# Mutations in a minibinder against a Microvirga DUF3572 domain-containing protein

The target was a DUF3572 domain-containing protein from Microvirga.

Target sequence: MNTPLKRVTREEAENVALGAFSFLTGDEERLSRFLAVSGLRPDTIRSAASSPGFFAGILDYVVSDEPLLLALAKDLNTKPEHIVQAHWTLSPSEFE

Starting binder: SKELEREVKRLLKKAKRVLKEAKRIAKGTSYEENVRILEQHRASLARALPGIKRFGLPPAMADRMHRLARGQLKEVIADAREVIRRARAEKAAN

Backbone model:
Amino acid sequence: MNTPLKRVTREEAENVALGAFSFLTGDEERLSRFLAVSGLRPDTIRSAASSPGFFAGILDYVVSDEPLLLALAKDLNTKPEHIVQAHWTLSPSEFE
Amino acid sequence: SKELEREVKRLLKKAKRVLKEAKRIAKGTSYEENVRILEQHRASLARALPGIKRFGLPPAMADRMHRLARGQLKEVIADAREVIRRARAEKAAN
């Protein structure tokens, strides 16, 4: 059975991304890995957070790492599919 | 805002109190795991919120994160109260 991806609103998707950011920054090891992969430092996060695509970048990081995606879903008390749908909403695509 | 930040702090304390009660009442019932998950969520929120100042997040983003945390904490509290009701019902049935 193929469940189609539901479109979540941009506002809802950004709230999921903010939840993901809180999750990543709420644990020192998660934060360290995120900074290392993203090339960000603690002192550049403010500037990055003002950039278009910050939320999309956070969700891209999470959905690309299945164990992390599943851990986030548990933390948010939601399904991994919801986070994937939020990622879809925020990500550039061929038909955008 | 300072008012929203104070509300979030009050909700963190309230969630901690309700979950302490839920943990006591759910002991020995099928609801112990539910309490554990809710406490993990509360603790994750408590650890994440200082990051707003730590990283100097834009004011609009900081406000949005506090509003999101407020909603999540209200849900944790509601869920913990439901666990208390269900755990009491389970004990009464046994």
């Amino acid at each position: 059975m193929n469940t189609p991806l539901k479109r979540v609103t941009r506002e809802e998707a950004e709230n999921v991304a903010l939840g993901a950011f809180s999750f990543l920054t709420g644990d020192e090891e998660r934060l360290s890995r995120f900074l290392a992969v993203s090339g960000l430092r603690p002192d550049t996060i403010r500037s990055a957070a003002s950039s278009p695509g910050f939320f999309a970048g956070i969700l891209d990081y999470v959905v690309s790492d299945e164990p992390l995606l599943l851990a986030l879903a548990k933390d948010l008390n939601t399904k991994p599919e919801h986070i994937v749908q939020a990622h879809w909403t925020l990500s550039p695509s061929e038909f955008e | 805002s300072k008012e929203l930040e104070r509300e979030v702090k009050r909700l963190l304390k309230k969630a901690k109190r309700v979950l302490k009660e839920a943990k006591r009442i759910a002991k020995g019932t099928s609801y112990e795991e539910n309490v554990r998950i809710l406490e993990q969520h509360r603790a994750s929120l408590a650890r994440a919120l200082p990051g707003i100042k730590r990283f100097g997040l834009p004011p609009a983003m900081a406000d949005r994160m506090h509003r999101l945390a407020r909603g999540q904490l209200k849900e944790v509290i509601a869920d913990a109260r439901e666990v208390i009701r269900r755990a009491r019902a389970e004990k009464a049935a046994n």

All structures and binding outcomes here are predictions drawn from modelled interfaces, and none was measured.

## G51A and M61R

In the starting binder, Gly51 in helix 2 had no stable contact, while Met61 in helix 3 lay against target Leu18, Phe21, Ala49 and Phe54. Mutating both produced a large predicted gain, and this variant became the current lead.

Ala51 met target Phe21, and Arg61 hydrogen-bonded to the backbone of target Ala49 and Ser51 while resting against target Phe54 and Phe55. The binder also shifted, bringing its Gln40 to the backbone of target Lys74 and Asp75. Arginine may suit this site because its aliphatic stem can cover aromatic rings while its tip reaches carbonyls, but alanine's added contact and helical preference could also have contributed.

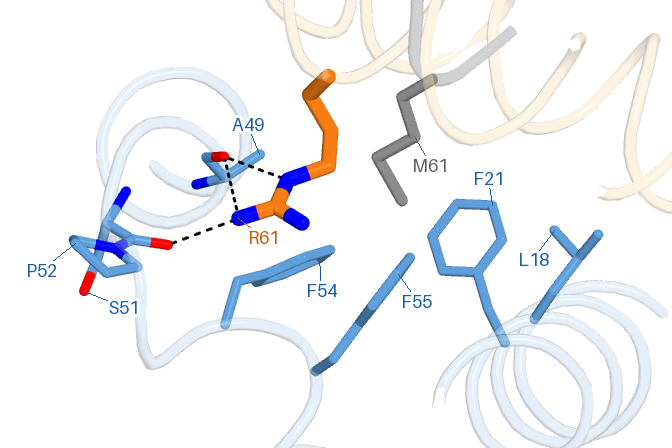
M61R, with the old side chain in gray, the new one in orange, and target residues including Ala49, Ser51 and Phe54 in blue. In every panel, a dashed line is a polar contact in that particular model; only those that persist from model to model count as bonds in the text.

## I37N and F55D

Two hydrophobic residues in helix 2 became polar: Ile37, which touched target Asn77, and Phe55, which sat among target Thr25, Leu31, Pro42 and Ile45. Computed binding fell steeply. No reliable complex emerged, though placing a charged aspartate in a largely nonpolar patch is a plausible cause.

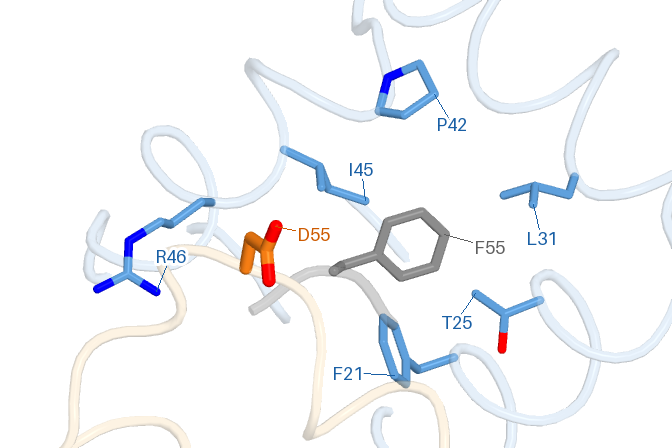
F55D, overlaid on the lead's pose, near target Thr25, Leu31, Pro42 and Ile45.

## L45F, A48S and F55H

Binder Leu45 grazed target Leu18, Ala48 lightly met target Leu18, Phe21 and Ser22, and binder Phe55 occupied the patch around target Leu31. The calculation strongly disfavored their joint replacement and left the binding geometry uncertain. Histidine may have been too polar for the patch, or the larger Phe45 may have crowded the interface.

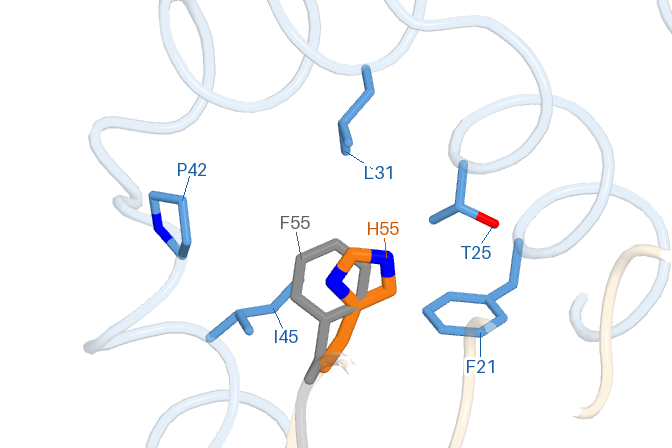
F55H, superimposed on the lead's pose, with target Phe21, Leu31 and Ile45.

## R64H and G71K

In helix 3, Arg64 formed a salt bridge with target Glu14, and Gly71 had no lasting partner. With these mutations computed binding went up, and the variant became the current lead.

His64 lay against target Glu14 and hydrogen-bonded to it, while Lys71 formed a salt bridge with target Glu11. Engaging both acidic residues along the target helix probably helped, although neither mutation was tried alone.

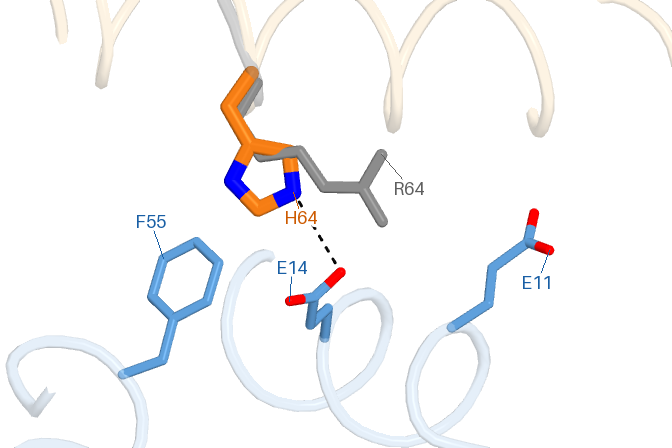
R64H beside target Glu11, Glu14 and Phe55.

## L68N and K71H

This variant replaced binder Leu68, which contacted target Glu14 and Phe55, and the new lysine paired with target Glu11. The result was a large predicted loss, with no dependable pose to inspect. Asparagine offers less nonpolar surface than leucine, and a mostly neutral histidine would be unlikely to preserve the salt bridge.

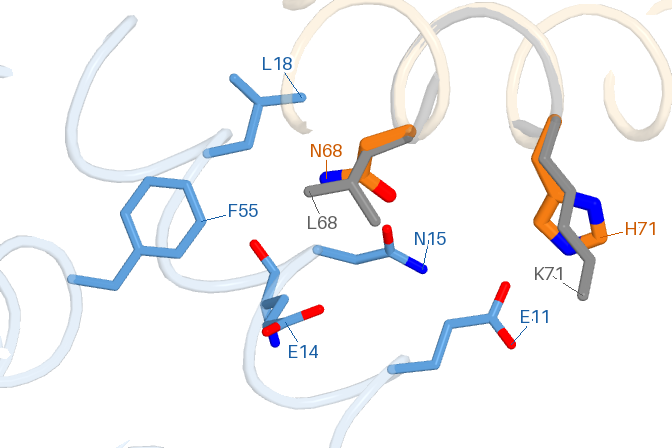
L68N and K71H, placed on the lead's pose, near target Glu11, Glu14 and Phe55.

## A48Q, L57I and Q72N

The backbone of binder Ala48 hydrogen-bonded to target Ser22, loop residue Leu57 leaned on target Phe21, and Gln72 bonded to target Asn15. Changing all three sent computed binding sharply down.

Gln48 touched target Leu18 but lacked the serine bond, Ile57 met target Ala49 in place of Phe21, and Asn72 kept its hydrogen bond. Extra bulk at position 48 or poorer coverage of the aromatic ring could explain the loss.

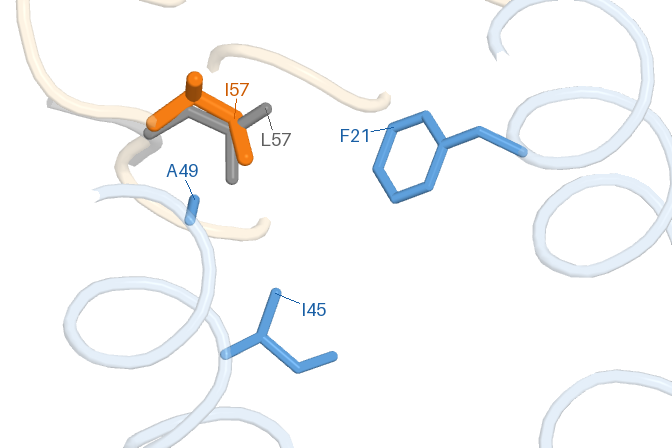
L57I with target Phe21, Ile45 and Ala49.

## Q40I, R47N and R61V

Binder Gln40 bonded to the backbone of target Lys74 and Asp75, Arg47 formed a salt bridge with that aspartate, and Arg61 bonded to the backbone of target Ala49 and Ser51. This combination of mutations was heavily disfavored by the calculation.

All those polar interactions disappeared, although Ile40 still touched target Asp75 and Val61 touched target Ala49. Nonpolar side chains cannot donate hydrogen bonds to carbonyls, which probably accounted for part of the loss.

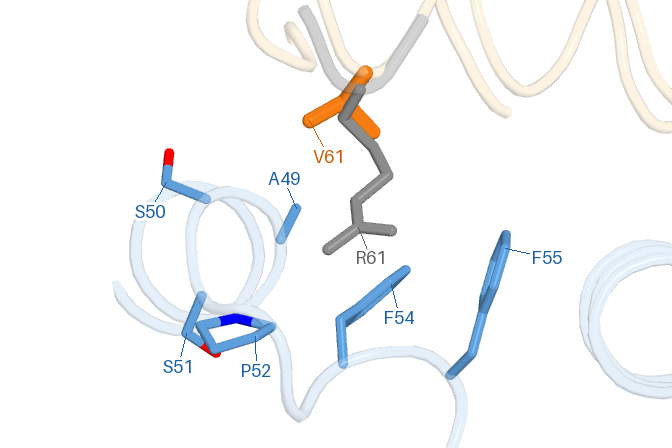
R61V near target Ala49, Ser51 and Phe54.

## Q40Y and A48G

Binder Gln40, bonded to the backbone of target Lys74 and Asp75, became tyrosine, and Ala48, bonded to target Ser22, became glycine. A large predicted loss followed.

Tyr40 lay against target Asn77 without making the glutamine's hydrogen bonds, whereas Gly48 retained its backbone bond. The missing bonds are a likely cause, and glycine may also have loosened helix 2.

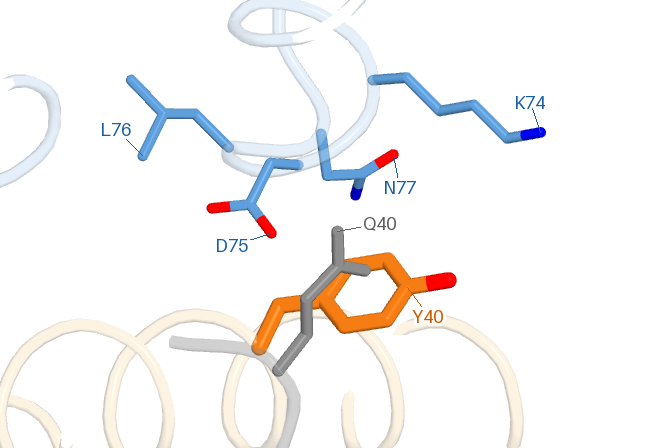
Q40Y alongside target Lys74, Asp75, Leu76 and Asn77.

## S44K, L45F and A51I

Three side chains in helix 2 were enlarged. Ser44 had bonded through its backbone to target Ser22, Leu45 had brushed target Leu18, and Ala51 had rested on target Phe21. Computed binding dropped far below that of the current lead, and the binder could not be placed with confidence. This helix face may lie too close to the target to accept so much bulk.

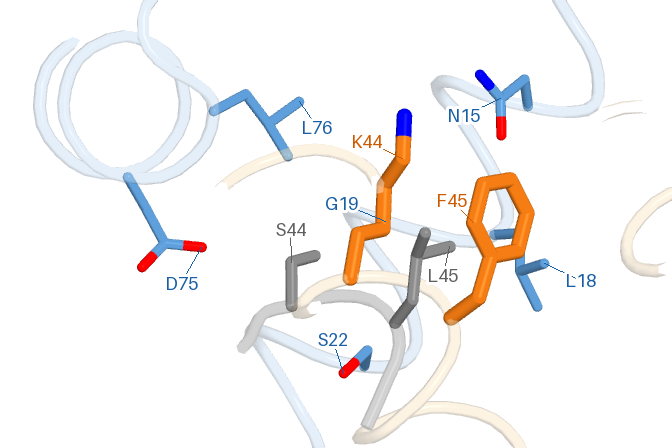
S44K and L45F with target Leu18, Gly19, Ser22 and Asp75.

## S44Y, F55D and K71I

These mutations affected separate sites: binder Ser44 at target Ser22, binder Phe55 in the nonpolar patch, and binder Lys71 at target Glu11. The calculation strongly disfavored the variant and gave no trustworthy arrangement. Crowding, a buried charge and a lost salt bridge were all possible, and the result matched the earlier variant containing F55D.

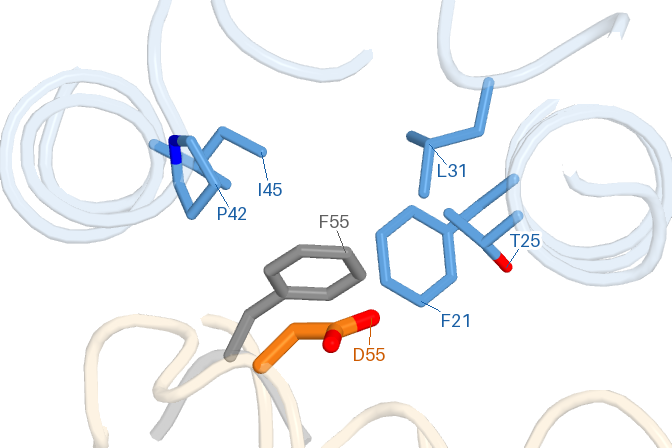
F55D, laid onto the lead's pose, among target Phe21, Thr25, Leu31 and Ile45.

## R47N and F55M

Binder Arg47, paired with target Asp75, became asparagine, and binder Phe55, in the patch around target Leu31, became methionine. Computed binding was essentially unchanged, and the current lead was retained.

Met55 contacted target Phe21 and Ile45, suggesting that a flexible hydrophobic side chain can stand in for the ring. The salt bridges to target Asp75 and Glu28 were lost, perhaps offset by new packing from binder Ala51 and Ile52. Tolerance of R47N here suggests that its earlier companions, Q40I and R61V, were the likelier source of that variant's loss.

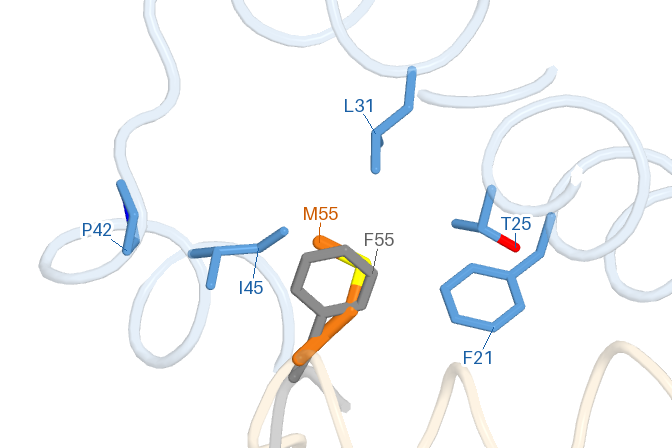
F55M with target Phe21, Leu31 and Ile45.

## R54K, A69M and A93S

Binder Arg54 formed a salt bridge with target Glu28, Ala69 only skimmed target Leu18, and Ala93 had no persistent contact. Together, the mutations left predicted binding about level and were not carried forward.

Lys54 did not keep the salt bridge, and neither Met69 nor Ser93 gained a partner. The bridge therefore appeared dispensable, possibly because exposed charges are already well solvated by water.

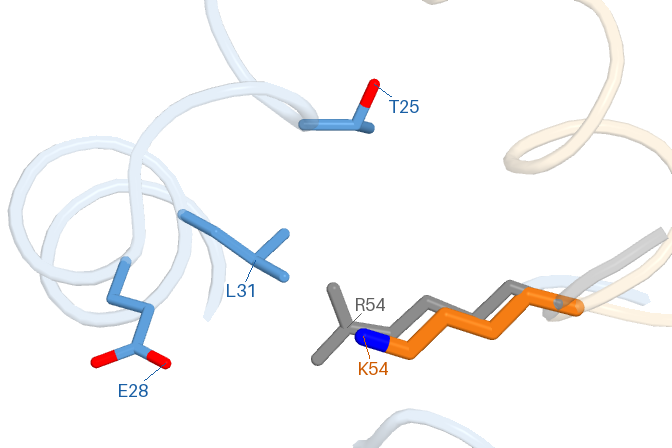
R54K near target Thr25, Glu28 and Leu31.

## F55L, H64Y and L68N

Binder Phe55 filled the nonpolar patch, His64 bonded to target Glu14, and Leu68 touched target Glu14 and Phe55. Replacing them brought a large predicted loss and no well-defined complex. L68N had now appeared in two strongly disfavored variants, hinting that the leucine mattered, but the other mutations may have shared the cost.

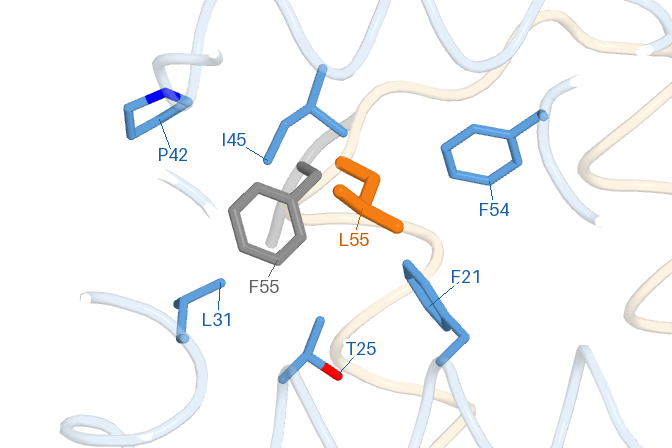
F55L, overlaid on the lead's pose, with target Thr25, Leu31, Pro42 and Ile45.

## I37L and P58L

Leucine replaced both binder Ile37, next to target Asn77, and loop residue Pro58, which lay against target Arg46, Ala49 and Ser50. Computed binding went down greatly. Contacts could not be assigned reliably, but proline's rigid ring may have held the loop in a shape that fitted the target.

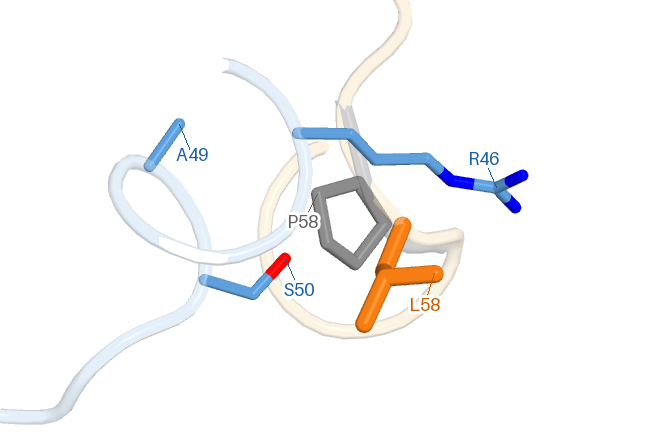
P58L beside target Arg46, Ala49 and Ser50.

## Q40Y and Q72M

Two hydrogen-bonding binder glutamines were mutated: Gln40 at the backbone of target Lys74 and Asp75, and Gln72 at target Asn15. The pair of mutations was strongly disfavored by the calculation.

Tyr40 again settled against target Asn77, Met72 touched target Asn15 without a hydrogen bond, and the binder's backbone bonds to target Ser22 vanished. Simple packing seemed a poor substitute for polar pairing at these sites.

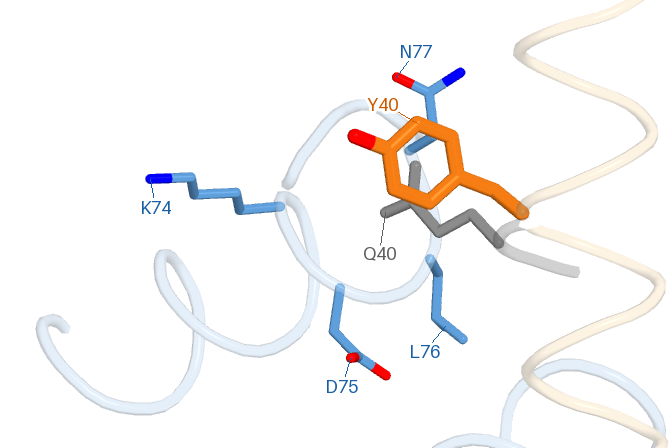
Q40Y with target Lys74, Asp75 and Asn77.

## R36E and A51R

Binder Arg36 made only glancing contact with target Asn77, while Ala51 sat against target Phe21. Their replacement gave a steep predicted loss.

Arg51 hydrogen-bonded to target Ser22 and touched target Gly26, but binder Gln40 and Ser44 lost their hydrogen bonds. The long side chain may have displaced helix 2, though an effect of the charge reversal at position 36 cannot be excluded.

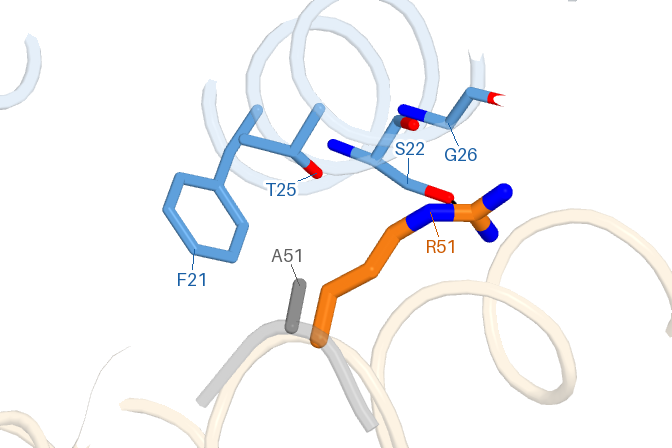
A51R among target Phe21, Ser22, Thr25 and Gly26.

## N34D, P50A and G56Q

Binder Asn34 and Pro50 in helix 2 had no steady partners, and loop residue Gly56 scarcely reached target Arg46. The calculation favored this variant, which became the current lead.

The backbone of Gln56 hydrogen-bonded to target Arg46, as the glycine's had in the starting binder. Binder Ser44 and Arg47 gained bonds to target Ser22, while Ala48 exchanged its bond there for contact with target Leu18. Asp34 and Ala50 still lacked steady contacts. Removing a proline from the helix may have improved its fit, but the contacts do not identify which mutation mattered.

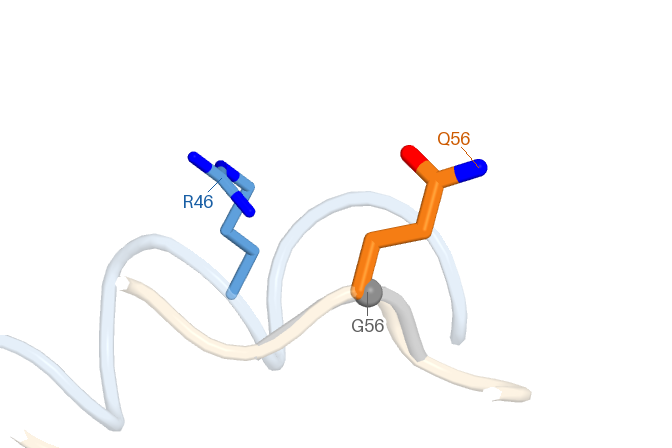
G56Q next to target Arg46.

## The final design and the target's preferences

The best design combined N34D, P50A, G51A, G56Q, M61R, R64H and G71K. It showed a large predicted gain over the starting binder and a confidently modelled interface.

Final binder: SKELEREVKRLLKKAKRVLKEAKRIAKGTSYEEDVRILEQHRASLARALAAIKRFQLPPARADHMHRLARKQLKEVIADAREVIRRARAEKAAN

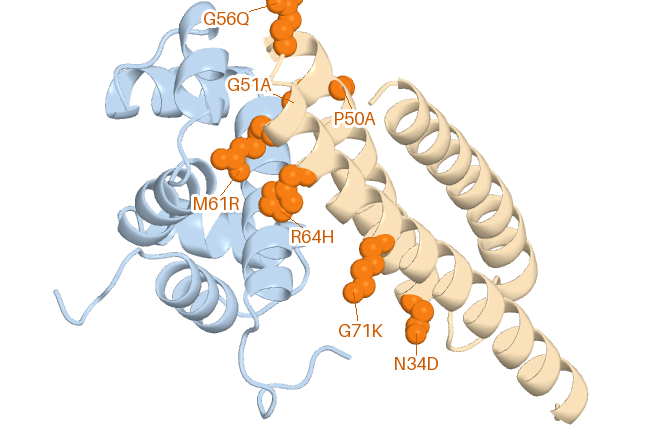
The final complex, with the target in pale blue, the binder in pale orange, and side chains that differ from the start as orange spheres.

Because mutations always came in groups, preferences at single positions remain inferences. The predictions favor a hydrophobic centre, with binder Phe55 against target Thr25, Leu31, Pro42 and Ile45, and binder Leu57, Met65 and Leu68 together covering target Leu18, Phe21, Phe54 and Phe55. Methionine was the only replacement at binder position 55 found in a tolerated variant. Small residues appear to suit binder positions 44, 48 and 51, and proline suits position 58.

Around this centre, the predictions favor polar binder side chains matched to their partners: Gln40 and Arg61 for the target backbone, His64 for target Glu14, Lys71 for target Glu11, and Gln72 for target Asn15. The salt bridges from binder Arg47 and Arg54 seemed less important. The calculations argue against polar residues at binder positions 55 and 68, bulk on the close face of helix 2, and replacements that give up the hydrogen bonds at positions 40 and 61.